A phenylalanine sits on a loop beside a set of strands in an ACT domain-containing protein from a Rhodospirillaceae bacterium, and that loop and those strands form the site addressed here by a 118-residue nanobody. All structures and binding effects that follow come from computation, not experiment.

Target sequence: MSADFHRPQPSSGHNKPTTYDFVVYAEATPDVMPRVLDQFAKRSLVSTRWYSASVDGFAPQLQIDVRVSGVDEHQACHIARCLERLVHVQEVATARG

Starting nanobody: QVQLVEYGGGSVQAGGYLRLSCVASGSTFGIFWMGWYRQAPGKERELVASIIGHRFTEYADSVKGRFTISRDNAKNTVYLQMNSLKPEDTAVYYCAARLIGEPSYEYWGQGTQVTVSS

Modelled complex:
Amino acid sequence: MSADFHRPQPSSGHNKPTTYDFVVYAEATPDVMPRVLDQFAKRSLVSTRWYSASVDGFAPQLQIDVRVSGVDEHQACHIARCLERLVHVQEVATARG
Amino acid sequence: QVQLVEYGGGSVQAGGYLRLSCVASGSTFGIFWMGWYRQAPGKERELVASIIGHRFTEYADSVKGRFTISRDNAKNTVYLQMNSLKPEDTAVYYCAARLIGEPSYEYWGQGTQVTVSS
């Protein structure tokens, strides 16, 4: 079997929301920050840490880091996919914090 | 606690090639950006090439078409293939990495010297 069969499964009866970090690389336009924020706000998620800065690059780019608690893996993957669809967003990655 | 070590530097004649590697060790889960910088004597350090995730690559105009960045996640290694080298490429080359969840922090290697003689 070529697929990874060792993916952990949660304990029966308990799914624990946890902390996820998102990183977004985007073109540095005035509207990209509000659009990224809206993806969390419309889901009633308050970030526990938000950071953005211009990054070394070959064109004007922003790195936007958002940490949220109280989401599970399915929610985190869904949010990441929605972020990837935003205008001016170039790359999105997420990891459990 | 990520450590980066560069390999593959050296001296080569103009028109030659070198392949640099940067091996990451430690808590390498979550490395999503890696890049190569260079600094020549008396000049500011400059970004030469970067890779975000697995395939989003960018290059300085001065090296486009000559340099290629690539990444082997199984070996926690990033490479810089440098072809058609020019004396202007002479510099110390540094590897850097950024992790998800550690904003504003970059991990740096110690650097490796590349010398291109005419």

Numbering runs sequentially along each chain and follows no antibody scheme. At the outset, the binder's CDR1 rests on target Val23 and Tyr25, CDR2 spans target Phe58 and Glu91, and CDR3 reaches across the strands from Tyr51 to Ala95. The binder's framework meets the target loop at Asp56 and Phe58. Each step applies substitutions to the running best.

The first step, I52K/E58L, is expected to weaken the complex and is not kept. Binder Ile52 packs against target Tyr25 and Glu91, and binder Glu58 against target Phe58, but the variant cannot be placed reliably. A lysine may be poorly suited to lying against the tyrosine ring, although either substitution could be responsible.

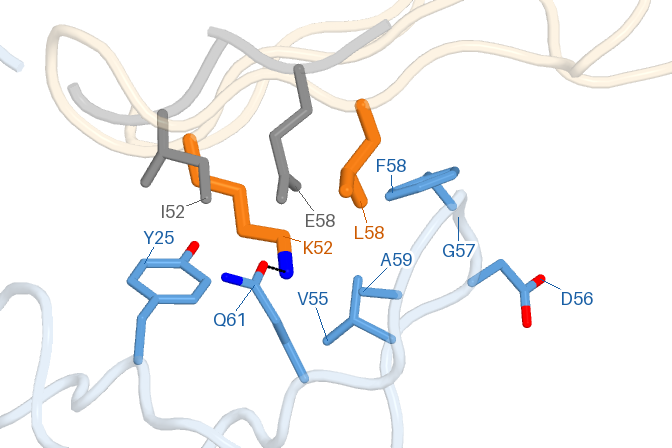
I52K/E58L near target Tyr25 and Phe58, with old side chains in gray, new ones in orange and target residues in blue. The close-ups each come from a single predicted structure, whose polar contacts are dashed; the discussion ignores those that don't recur across predictions.

With F56T/E58S, the nanobody is predicted to bind more tightly, and this variant becomes the running best. Binder Phe56 only packs against target Gln90 and Glu91, whereas Thr56 gives up Gln90 and hydrogen-bonds to Glu91. The smaller Ser58 still lies against target Phe58. A hydroxyl for the glutamate and one less acid near an acidic surface are both plausible benefits.

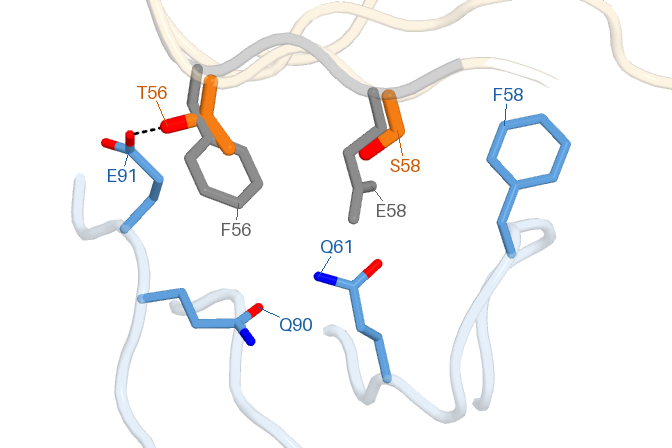
F56T/E58S with target Phe58, Gln90 and Glu91.

Between the running best and the I52V/S58Q variant, the prediction favors neither, so nothing changes. Binder Val52 keeps the isoleucine's contacts with target Tyr25 and Glu91. Binder Gln58 adds hydrogen bonds to target Tyr25, Gln61 and the Phe58 backbone, yet these bring the pair no evident advantage.

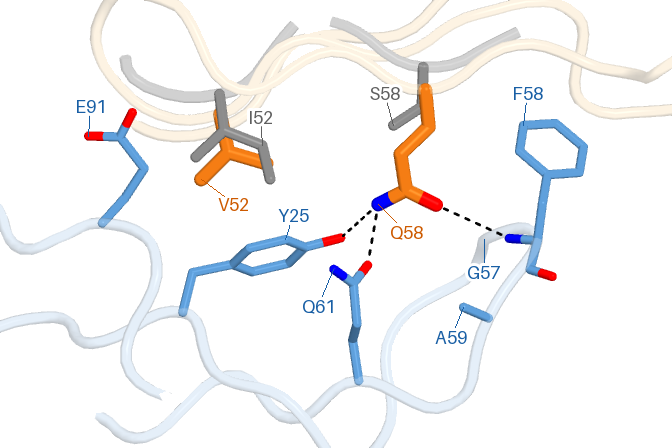
I52V/S58Q with target Tyr25, Phe58, Gln61 and Glu91.

F32L/P103L is expected to weaken the complex greatly and is discarded. Binder Phe32 covers target Val23, Tyr25, Glu91 and Ala93, while binder Pro103 fits against target Arg49, Tyr51 and Asp65. With leucines in their place, no dependable arrangement emerges, which suggests that hydrophobicity cannot replace ring shape at one or both positions.

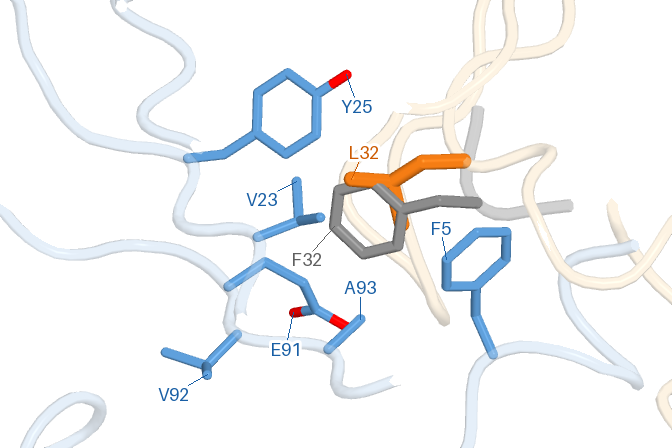
F32L with target Val23, Tyr25, Glu91 and Ala93.

For H54D/S104G, modelled binding is tighter, and both substitutions are carried forward. Binder residue 54 has no lasting target contact in either form, and Gly104 only grazes target Tyr51, against which the serine packs. Elsewhere, binder Tyr37 and Leu47 gain packing on target Asp56 and Gly57, respectively. The contacts at the substituted positions do not explain the gain.

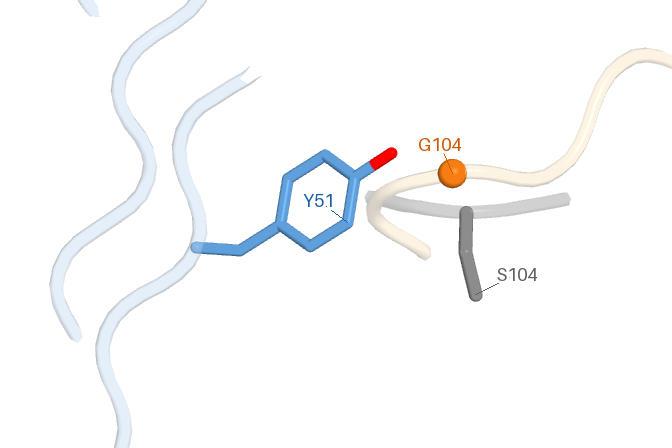
S104G beside target Tyr51.

Set against the G101H variant, the running best is by far the better predicted binder and is retained. Binder Gly101 makes a backbone hydrogen bond to target Arg49. The histidine loses it and merely brushes target Arg67 as the nanobody shifts. This single substitution suggests that the turn of CDR3 needs either the small size or the backbone freedom of glycine.

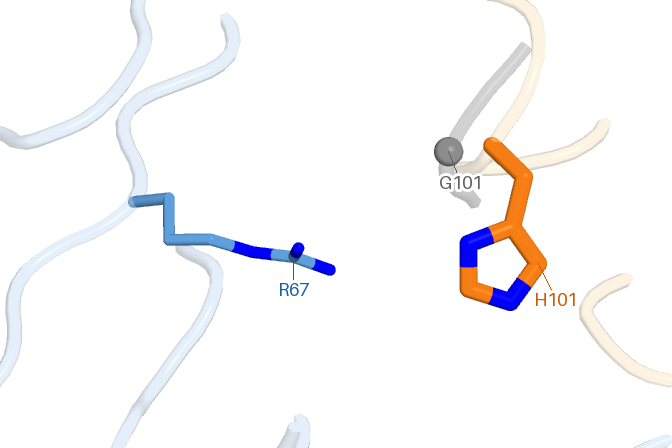
G101H near target Arg67, with the old binder laid onto the new pose.

G30R is expected to strengthen the complex and joins the running best. Binder Gly30 makes no steady contact, but the arginine forms a salt bridge with target Asp21 and a hydrogen bond to the backbone of target Arg96. The long, positive side chain apparently reaches partners that outweigh the loss of binder Tyr37's packing on target Asp56.

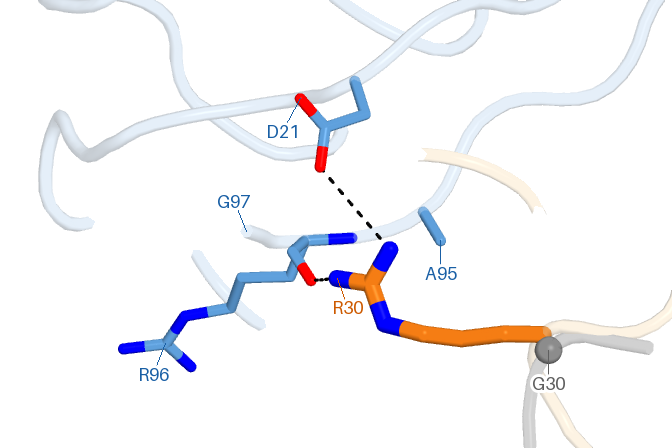
G30R with target Asp21, Ala95 and Arg96.

The F32W/I52V nanobody is computed to bind more tightly and is adopted. Binder Trp32 keeps target Val23 and Tyr25 and exchanges Ala93 for Gln63, while Val52 preserves the isoleucine's contacts. Binder Ile100 gains packing on target Thr94, although binder Trp33 and Arg98 lose contact with target Tyr25. The broader indole is a plausible source of the gain, but it is not tested alone.

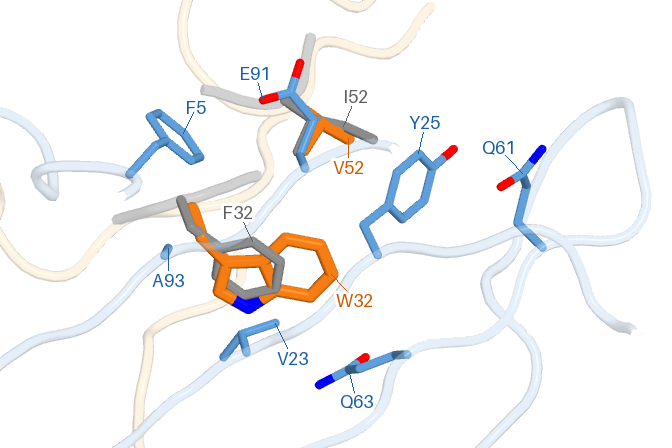
F32W/I52V with target Val23, Tyr25, Gln63 and Glu91.

Of the running best and the W33F/G53T variant, the better predicted binder is the variant, which takes over. Binder Phe33 packs on target Val55, which the tryptophan only skims. Binder Thr53 packs against target Glu91 and hydrogen-bonds to it, where glycine offers no stable contact. The same glutamate gains a salt bridge and packing from binder Arg55 and a backbone hydrogen bond from binder Thr56, so CDR2 now surrounds it with donors suited to a carboxylate.

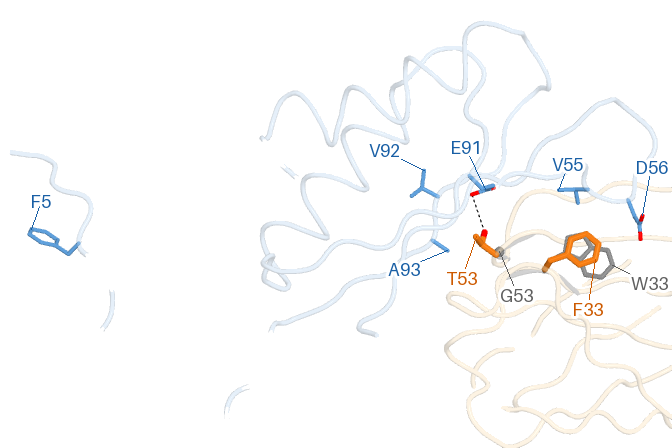
W33F/G53T with target Val55, Asp56 and Glu91.

R30N/W32F is expected to loosen the complex and is set aside. Binder Asn30, shorter and uncharged, loses the arginine's bonds to target Asp21 and Arg96 and scarcely reaches Ala95. Binder Phe32 touches the same residues as the tryptophan, but binder Phe33 moves from target Val55 to Tyr25, and some CDR2 contacts with target Glu91 lapse. The lost salt bridge probably contributes, given the earlier result with arginine alone.

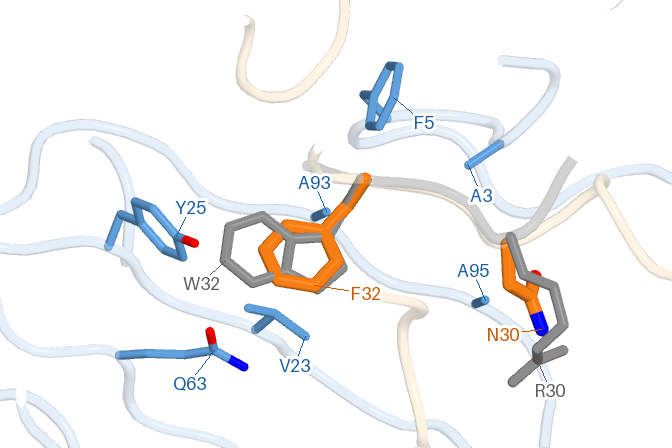
R30N/W32F with target Val23, Tyr25, Gln63 and Ala95, the old binder laid onto the new pose.

With I100Y/P103G, predicted binding is far looser, and the running best stands. Binder Tyr100 retains target Val23 and Ala93 through Ala95 but loses Asp21. Binder Gly103 trades the proline's packing on target Arg49, Tyr51 and Asp65 for a backbone hydrogen bond to Gln63. Contacts grow around the target loop, while binder Arg30 and Thr56 lose some of theirs. A bulkier residue and a more flexible backbone may together unseat CDR3.

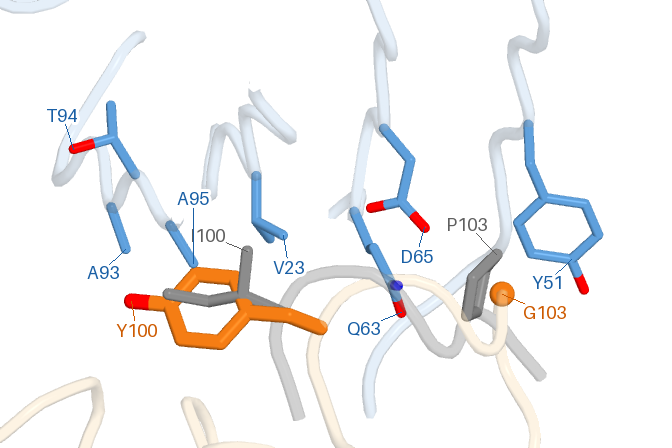
I100Y/P103G with target Val23, Tyr51, Gln63, Asp65 and Ala93.

The comparison between the running best and Y59F/G104D yields no clear predicted winner, and the variant is not taken up. Binder residue 59 only grazes target Phe58, with or without its hydroxyl. Binder Asp104 restores packing on target Tyr51 to no apparent benefit, so both positions seem fairly tolerant.

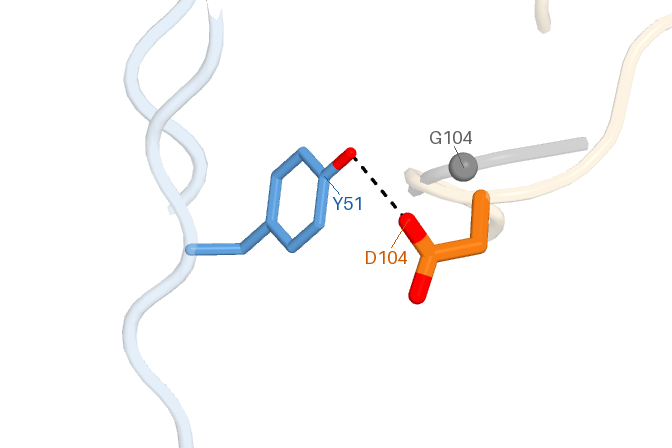
G104D beside target Tyr51.

T56R/G101E is expected to weaken the complex and is dropped. Binder Arg56 replaces the threonine's hydrogen bonds to target Glu91 with a salt bridge and extends its packing to Tyr25 and Gln90, while binder Arg55 stops packing on Glu91. Binder Glu101 loses the backbone bond to target Arg49 and makes only glancing contacts. This echoes the histidine result, so the loss of glycine may mask any value in the arginine.

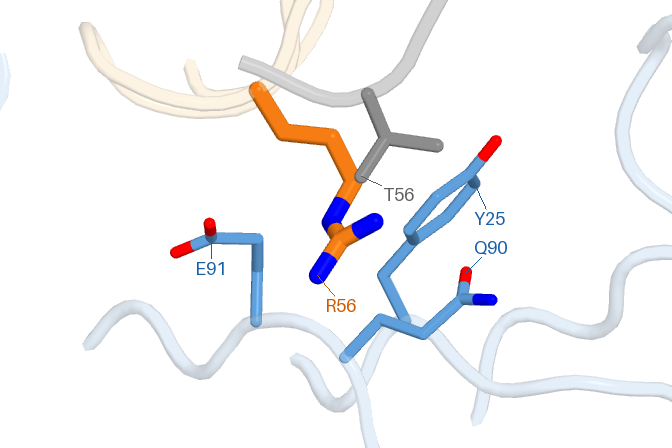
T56R with target Tyr25, Gln90 and Glu91.

For F33N/P103D, modelled binding is much looser, and neither substitution is kept. Polar side chains replace binder Phe33, which rests on target Val55, and Pro103, which rests on target Arg49, Tyr51 and Asp65. No trustworthy complex results. Besides the lost packing, the new aspartate could be repelled by target Asp65.

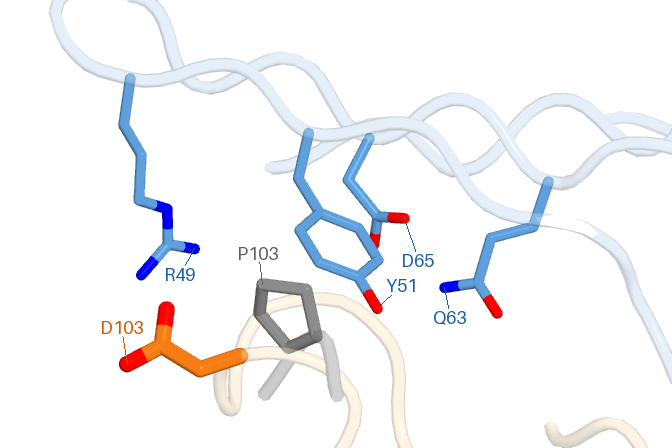
P103D near target Arg49, Tyr51 and Asp65, with the variant laid onto the earlier design's pose.

Of the running best and the V52P variant, the running best is predicted to bind far better and remains in place. Binder Val52 packs on target Tyr25 and Glu91, whereas the proline variant finds no reliable placement. Proline lacks an amide hydrogen and restricts the backbone, so it may distort the start of CDR2.

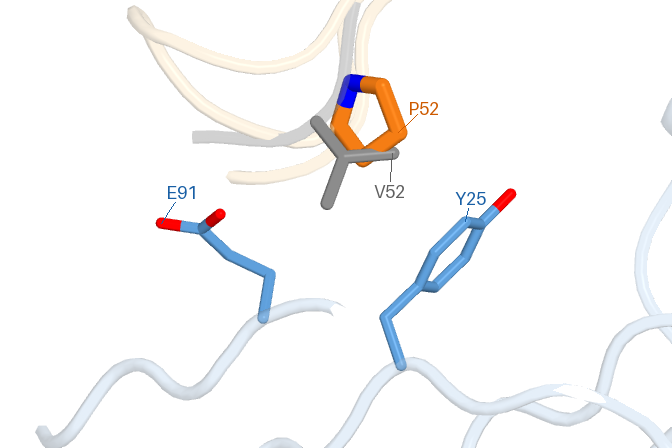
V52P near target Tyr25 and Glu91.

F29D/W32Y is expected to weaken the complex and is not retained. Binder Asp29 loses the phenylalanine's faint contact with target Ala95. Binder Tyr32 keeps the tryptophan's partners and adds a hydrogen bond to target Gln63, but binder Phe33 leaves target Val55 and binder Thr56 loses its backbone bond to target Glu91. Both losses also accompany R30N/W32F, hinting that the larger ring helps position the neighboring contacts.

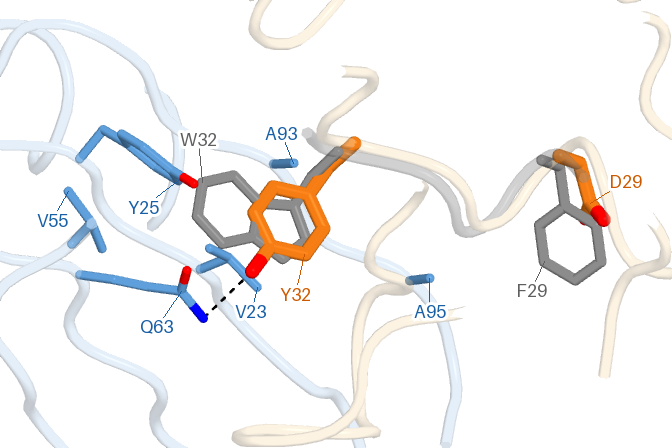
F29D/W32Y with target Val23, Tyr25, Gln63 and Ala95.

The best design overall is therefore the one reached with W33F/G53T. It carries G30R/F32W/W33F/I52V/G53T/H54D/F56T/E58S/S104G, has a confidently modelled interface, and is predicted to bind far better than the starting nanobody.

Final nanobody: QVQLVEYGGGSVQAGGYLRLSCVASGSTFRIWFMGWYRQAPGKERELVASIVTDRTTSYADSVKGRFTISRDNAKNTVYLQMNSLKPEDTAVYYCAARLIGEPGYEYWGQGTQVTVSS

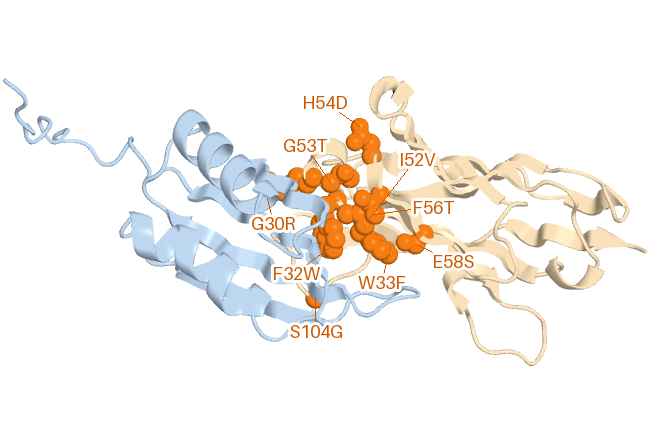
The whole final complex, with the target in pale blue, the binder in pale orange and side chains that differ from the start as orange spheres.

Against this target, the predictions favor a hydrophobic center bordered by partners for acidic residues. In the center, binder Trp32 covers target Val23 and Tyr25, Phe33 meets Val55, a branched aliphatic residue at 52 rests on Tyr25, and Ile100 lies against Val23 and Ala93 through Ala95. At the borders, binder Arg30 pairs with target Asp21, and binder Thr53, Arg55 and Thr56 surround target Glu91. Binder Tyr37 and Arg98 engage target Asp56, although binder Glu106 leaves a like charge nearby, while binder Leu47, Ser58 and Ala60 pack on target Phe58.

The predictions also favor keeping binder Gly101 for its backbone bond to target Arg49, and Pro103 for its fit against Arg49, Tyr51 and Asp65, although the proline is only ever replaced alongside another residue. They disfavor bulky side chains at 101 and proline at 52 and, less certainly, lysine at 52 or smaller side chains at 30 and 32. Extra contacts from binder positions 58 and 104 bring no evident predicted benefit.